Side-chain replacements in a nanobody against a response regulator

The target was a response regulator transcription factor from Actinomycetota, possibly a single domain of it: MLAELEALVPVAADRRHASRRPDEALTPHEQEVLALVAEGRSNREIADRLYISAKTVSVHVSNILSKLAAGGRTEAVAIARRRGLLKD

The starting binder was a nanobody (VHH): QVQLQESGGGLVQAGGSLRLSCAVSGISSSFPIMYWYRQAPGKQRELVAIIFSDGFTNYADSAKGRFTISRDNTKNTVYLQMDNLKPEDTAVYYCNALRFGADYWGQGTQVTVSS

The predicted pose of the binder on its target:
């Protein structure tokens, strides 16, 4: 709840500043979404695995891209691997 | 490695209660996403309940209002409180952890609900 709600609510509440946000840490939920993205899973597959909506997954992916300053999923995965974000 | 050990299963009469425990070891950082699944003989394994790393919970329709998933971070243990048990709840119950895309499973604990 908290990580997912924090990811949805704070981003929406700060819309005036949302075009670029300072780099901030991925939430635990975003970390697990990113790990599944790196495995090549679609948003639907991620939603099914995590038992959340595909829309919620899409929001998490968008937040991850913003936090990593990535232009897309492939770049986000590459950045995450370089930064060590895909391992415990 | 994350390792999971279930306990608390047994024989109970319909209408009764049980609390299952899942002891989690091998955690080096935040708690993984934890699930309870169950599998009755001849049926596919099905979701029962979820507790996310941040504490948010969700339930399958069959469990809502009767079962409660919870977590004790000081004991690294996840619980499934099962109330108002019915014969159709008879199954092997498994805890499952998702951590960085990898699945970890316990061995399961049998719950048998007699009519």
């Amino acid at each position: 709840m908290l990580a997912e709600l924090e990811a949805l609510v704070p981003v929406a509440a700060d819309r005036r500043h949302a075009s670029r946000r300072p780099d901030e840490a991925l939430t635990p939920h975003e970390q697990e979404v990113l790990a599944l993205v790196a495995e090549g899973r679609s948003n639907r597959e991620i939603a099914d695995r995590l038992y959340i909506s595909a829309k919620t997954v899409s929001v998490h992916v968008s937040n991850i891209l913003s936090k990593l300053a990535a232009g897309g999923r492939t770049e986000a995965v590459a950045i995450a691997r370089r930064r060590g974000l895909l391992k415990d | 490695q994350v390792q999971l050990q279930e306990s608390g299963g047994g024989l109970v009469q319909a209408g009764g209660s049980l609390r299952l425990s899942c002891a989690v070891s091998g955690i080096s950082s935040s708690f993984p996403i934890m699930y309870w699944y169950r599998q009755a003989p001849g049926k596919q394994r099905e979701l029962v309940a979820i507790i996310f790393s941040d504490g948010f919970t969700n339930y399958a329709d069959s469990a809502k209002g009767r079962f409660t998933i919870s977590r004790d971070n000081t004991k690294n243990t996840v619980y499934l409180q099962m109330d108002n048990l019915k014969p159709e709840d008879t199954a092997v119950y498994y805890c499952n952890a998702l951590r960085f895309g990898a699945d970890y499973w316990g061995q399961g604990t049998q719950v048998t609900v007699s009519s």

Residues are numbered sequentially along each chain, not by an antibody scheme. All structures and binding effects described here were computed rather than measured.

The site was largely helical. In the starting model, the binder's CDR3 lay against target E32 and the terminal residues L86, K87 and D88. Binder Y35, N96, L98 and D103 gathered around target R49, while binder Y35, Y37, L47 and I50 met target Y51 in a neighbouring loop. CDR2 also reached target P28, H29 and I52. Each variant was made from the best design so far, the incumbent, and compared with it.

For the variant with Y35L, D54Y and F100Y, the interface was predicted to bind far worse. Binder Y35 had hydrogen-bonded to the backbone of target R49 and rested against R49 and Y51. Binder F100 had lain against target L86, K87 and D88, while binder D54 had no steady partner. The variant could not be placed reliably, and with two contact residues changed, neither could be singled out.

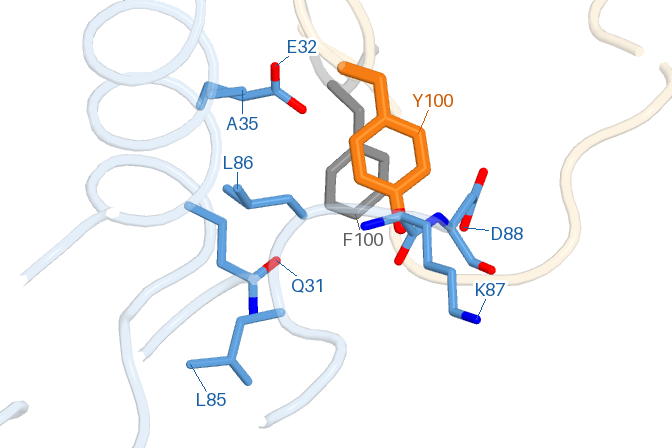
F100Y laid onto the earlier pose near target E32 and L85 to D88, with the old side chain gray, the new one orange and target residues blue. Dashes in these pictures mark polar contacts in a single prediction; a bond that most other predictions lack is treated as absent in the text.

With S30A, I50D and L98T, predicted affinity decreased sharply, and no dependable pose emerged. Binder I50 had packed against target Y51 and binder L98 against target R49, whereas binder S30 only grazed target P28. Exchanging two hydrophobic contacts for a charge and a small polar group was a plausible cause, though no replacement was tested alone.

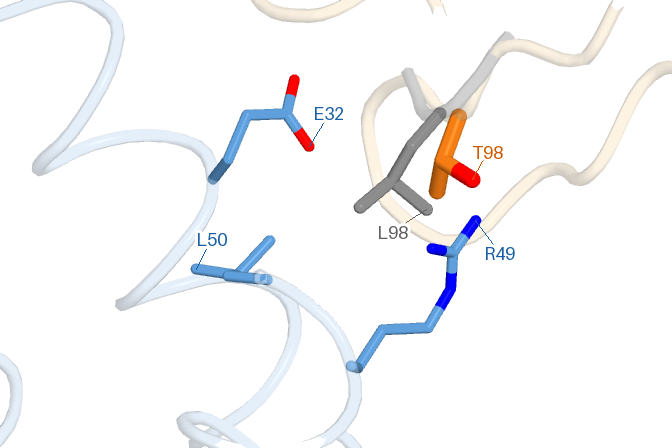
L98T laid onto the earlier pose, beside target E32, R49 and L50.

Under F52S, the modelled interaction was strongly disfavoured. The phenylalanine ring in CDR2 had leaned on target H29 and I52, and without it the binder's position became uncertain. Serine was probably too small and polar to cover that surface.

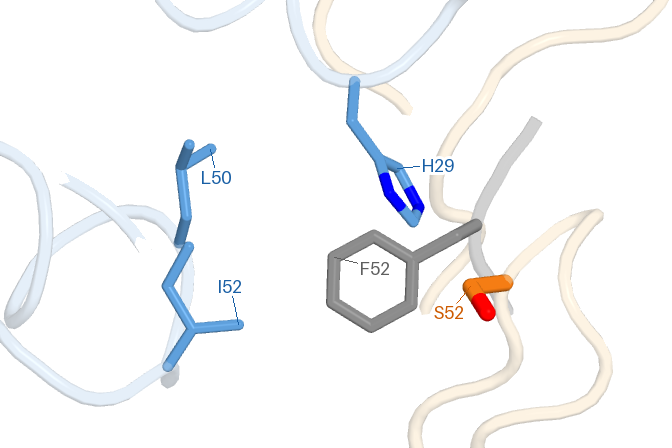
F52S with target H29, L50 and I52.

G101F was predicted to make the nanobody a far looser binder than the incumbent. The glycine had formed a backbone hydrogen bond to target E32, which brought CDR3 close to the helix. There may have been no room for a ring, although the variant gave no trustworthy structure in which to check.

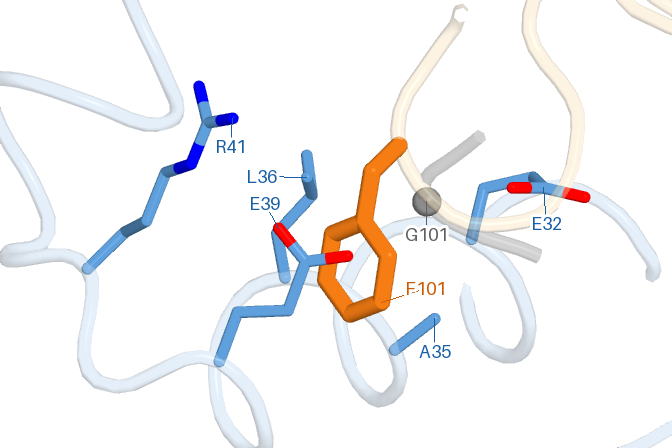
G101F laid onto the earlier pose, facing target E32, A35, L36 and E39.

Under S28T and A102R, the computed interface became stronger, and this variant became the incumbent. Binder T28 hydrogen-bonded to target D88 just as the serine had, and binder position 102 had no steady contact before or after. The contacts did not explain the gain or show which replacement supplied it.

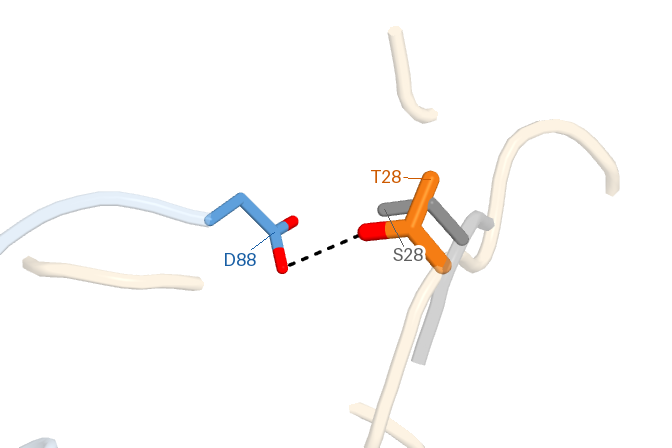
S28T beside target D88.

Once the binder acquired S53L, the complex was predicted to be much less stable. The serine had sat against target P28, and the leucine variant had no convincing placement. A close approach to a rigid proline may have left space for only a small side chain.

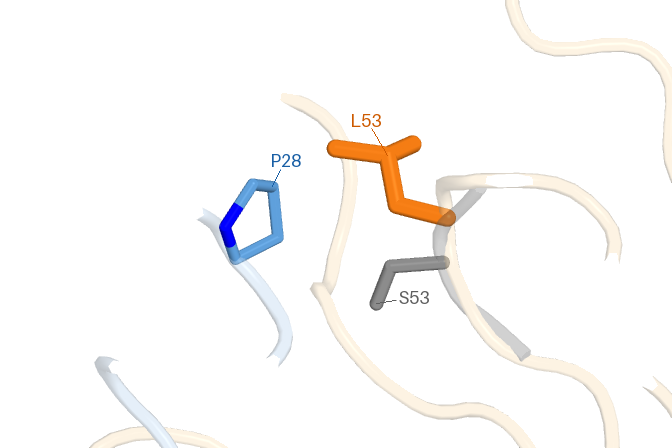
S53L beside target P28.

For the variant with S29F and I33F, the interface was predicted to bind worse. Binder F33 reached target H29 and L50 as well as the isoleucine's partner, E32, and binder P32 and Y35 gained contacts too. However, binder positions 28 and 29 both lost hydrogen bonds to target D88, binder R99 stopped packing against it, and binder S53 left target P28. The new contacts apparently did not repay those losses.

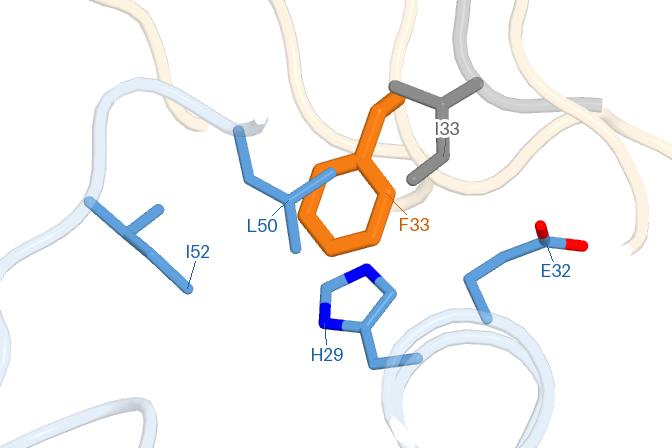
I33F among target H29, E32, L50 and I52.

With Y35G, F52L and F100P, computed affinity fell steeply, and the binding mode was left unresolved. Glycine removed the ring that had met target R49 and Y51, and leucine altered the contact with target H29 and I52. Proline lacks an amide hydrogen, so it may have broken the backbone bond from binder position 100 to target E32. These effects could not be separated.

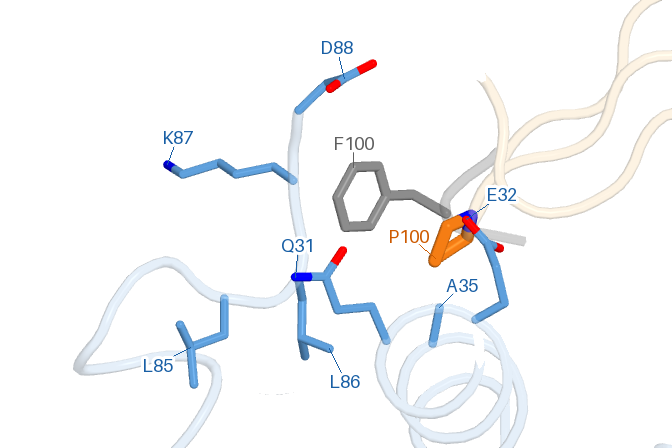
F100P laid onto the earlier pose, near target Q31, E32, A35 and L85 to D88.

Under F100L, the modelled interaction was favoured, and the replacement was carried forward. Leucine kept the backbone bond to target E32 and the packing against L86, K87 and D88, and it also reached target Q31. Elsewhere, binder Y35 gained a hydrogen bond to target R49. A branched aliphatic side chain seemed to fit between the helix and the target's tail better than a flat ring.

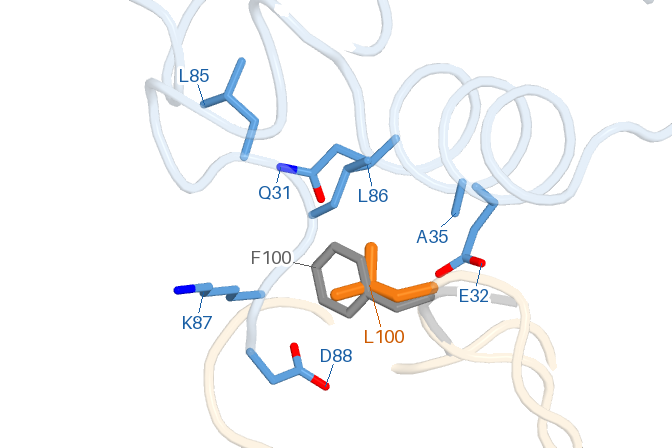
F100L with target Q31, E32, A35 and L85 to D88.

R99N made the nanobody a much looser binder in the prediction. The arginine had formed salt bridges with target E32 and D88, linking the helix and the tail. Asparagine has neither the charge nor the reach to do this, which probably explained why no reliable pose was found.

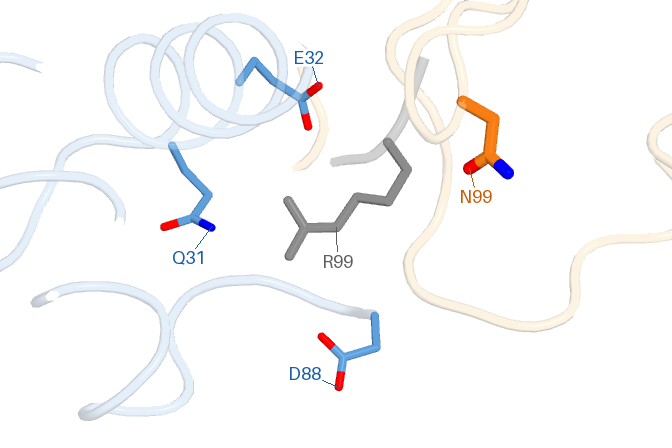
R99N with target Q31, E32 and D88.

Under G101A, the predicted interface became stronger, giving a new incumbent. Alanine nestled against target A35, L36 and E39, although the glycine's backbone bond to target E32 disappeared, as did the contact of binder S30 with target P28. Read alongside G101F, this suggested a shallow space that a methyl group could fill but a ring would overfill.

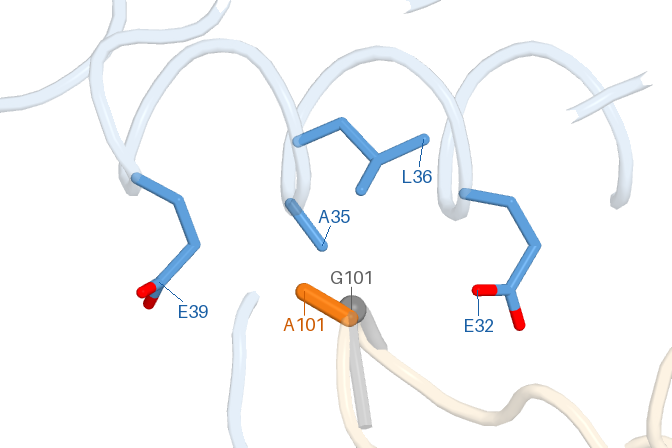
G101A facing target E32, A35, L36 and E39.

When the binder acquired F52L, D54E and N96T, the complex was computed to be more stable, and all three were kept. Binder L52 held target H29 but let go of target I52, and the longer E54 packed against H29, which the aspartate had only brushed. Binder T96 gave up the hydrogen bond to target R49. Elsewhere, binder S30 and I50 gained contacts with target P28 and L50 respectively, while binder Y37 and R99 lost hydrogen bonds to target Y51 and Q31. No single replacement could take the credit, but leucine was evidently tolerated at position 52, despite its earlier appearance in a losing variant.

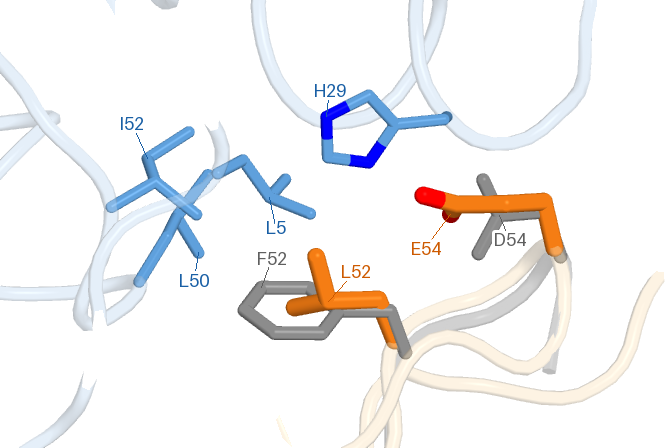
F52L and D54E near target L5, H29, L50 and I52, with the old binder laid onto the new pose.

For the E54S variant, the interface was predicted to bind about the same, so the incumbent kept E54. Serine lost the contact with target H29 at no clear cost. That contact was therefore unlikely to have been the main source of the preceding gain.

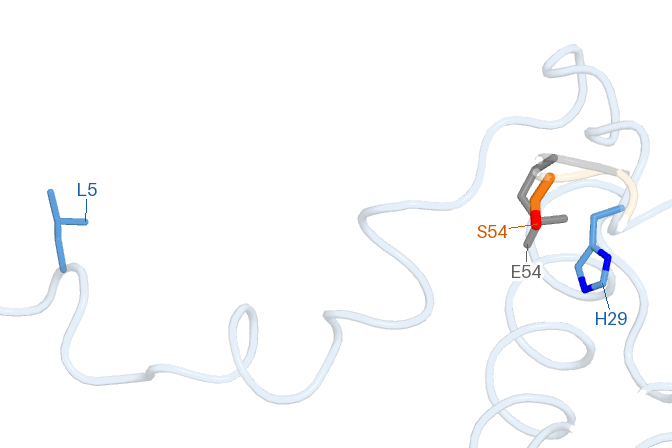
E54S with target L5 and H29.

With Y35W and F56Y, predicted affinity decreased greatly. Tryptophan lay against target R49 and L50 but lost the tyrosine's hydrogen bonds to R49 and its contact with target Y51, and binder L98 also parted from R49. Binder Y56 newly touched target I52, and binder E54 bonded to the backbone of target H29. The disruption around R49 probably outweighed these additions.

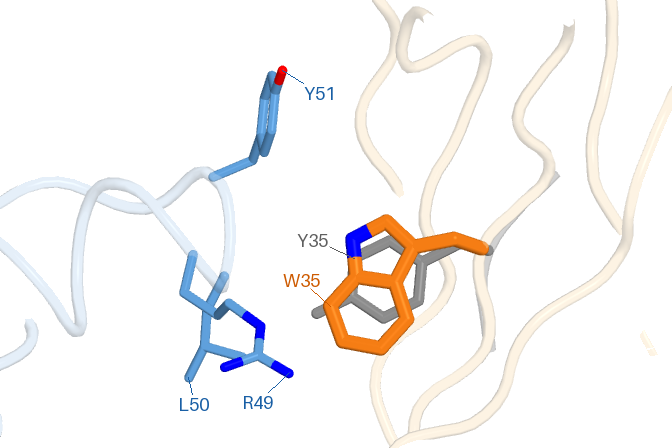
Y35W beside target R49, L50 and Y51.

Under T28N, Y35Q and A101K, the computed interaction was heavily disfavoured, and the model offered no credible arrangement. Binder T28 had bonded to target D88, and Y35 to target R49. Lysine also put a long, charged chain where alanine had fitted against target A35 and E39. Crowding there or loss of the tyrosine could each have contributed, whatever attraction the acidic E39 offered.

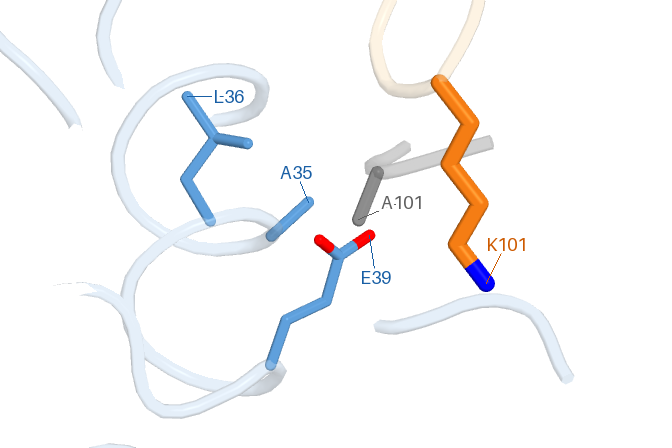
A101K facing target A35, L36 and E39.

L100E was expected to make the nanobody a far looser binder than the incumbent. Glutamate kept the backbone bond to target E32, but of the leucine's packing partners, Q31, A35, L86, K87 and D88, only K87 remained. Binder T28 lost its hold on target D88, and binder R99 no longer packed there. A carboxylate was probably ill suited to a partly hydrophobic recess flanked by acids.

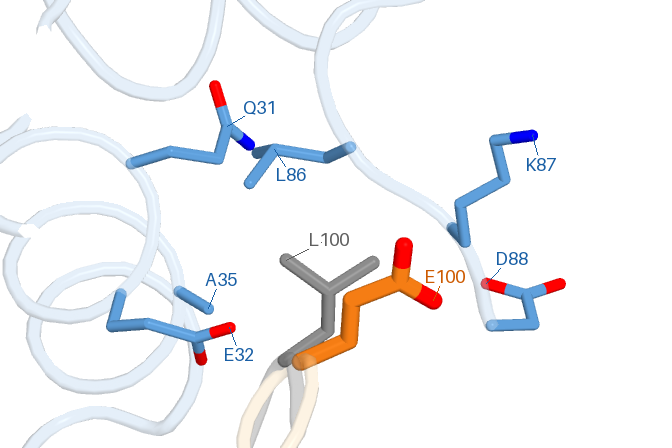
L100E among target Q31, E32, A35 and L86 to D88.

Under T28D, S30V and Y35L, the modelled interface became far weaker, with no pose firm enough to interpret. Aspartate may have been repelled by target D88, valine added bulk where serine had met target P28, and leucine could not reproduce the tyrosine's hydrogen bonds to target R49. Any of these could have mattered.

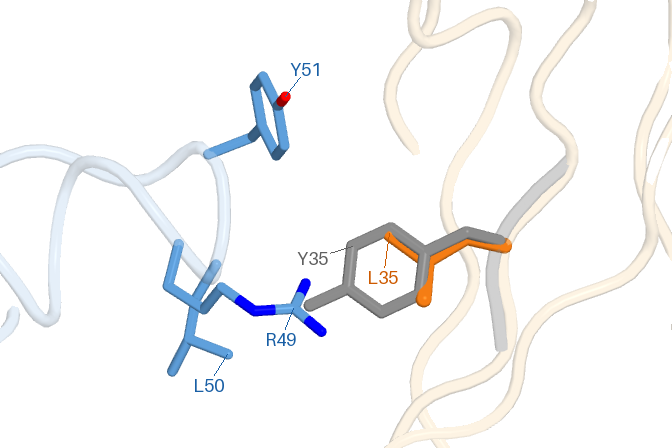
Y35L laid onto the earlier pose, beside target R49, L50 and Y51.

Once the binder acquired L100I and D103Y, the complex was predicted to be less stable. Isoleucine retained the backbone bond to target E32 and packing against L86 and D88, but lost Q31, A35 and K87. Binder Y103 scarcely reached target R49, where the aspartate had made a salt bridge. Binder Y35 and T28 also lost some contact with their partners, although A101 gained a backbone bond to target E32. Either the altered branching or the missing charge might have been responsible.

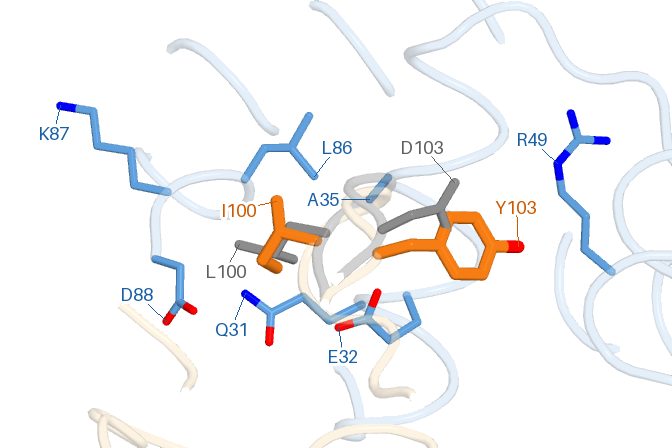
L100I and D103Y with target Q31, E32, A35, R49 and L86 to D88.

The best design overall carried S28T, F52L, D54E, N96T, F100L, G101A and A102R. It was predicted to bind far better than the start, with a confidently modelled interface. Its sequence was: QVQLQESGGGLVQAGGSLRLSCAVSGITSSFPIMYWYRQAPGKQRELVAIILSEGFTNYADSAKGRFTISRDNTKNTVYLQMDNLKPEDTAVYYCTALRLARDYWGQGTQVTVSS

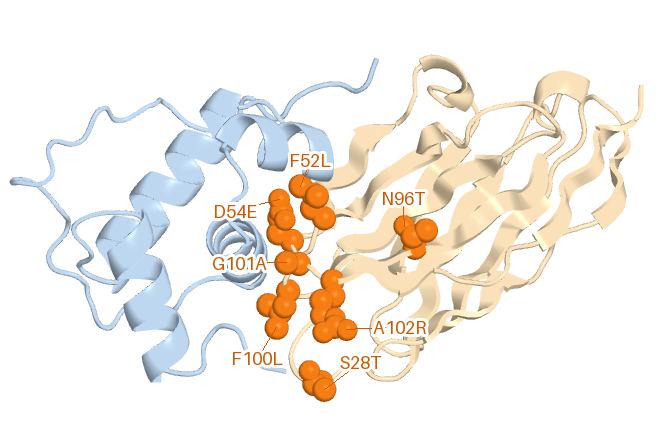
The final complex, with the target pale blue, the binder pale orange and side chains that differ from the start as orange spheres.

The predictions favoured a binder whose CDR3 closely matched the target's helix and acidic tail. That meant arginine at binder position 99 to bridge target E32 and D88, leucine at 100 to pack between helix and tail while its backbone bonded to E32, and alanine at 101 against target A35 and E39. Single replacements supported each of these choices. A small hydroxyl side chain at binder position 28 also held target D88.

Around target R49 and Y51, the favoured designs kept binder Y35 for its ring and hydrogen bonds, I50 and L98 for hydrophobic packing, and D103 for its salt bridge. Every variant that replaced Y35 fared far worse, though always with other replacements present. Near target P28 and H29, the predictions preferred a hydrophobic residue at binder position 52 and a small one at 53, while 54 was permissive. They argued against bulk at 53 or 101, serine at 52, an acid at 100, loss of the arginine at 99, and new contacts gained at the expense of those with target R49 or D88.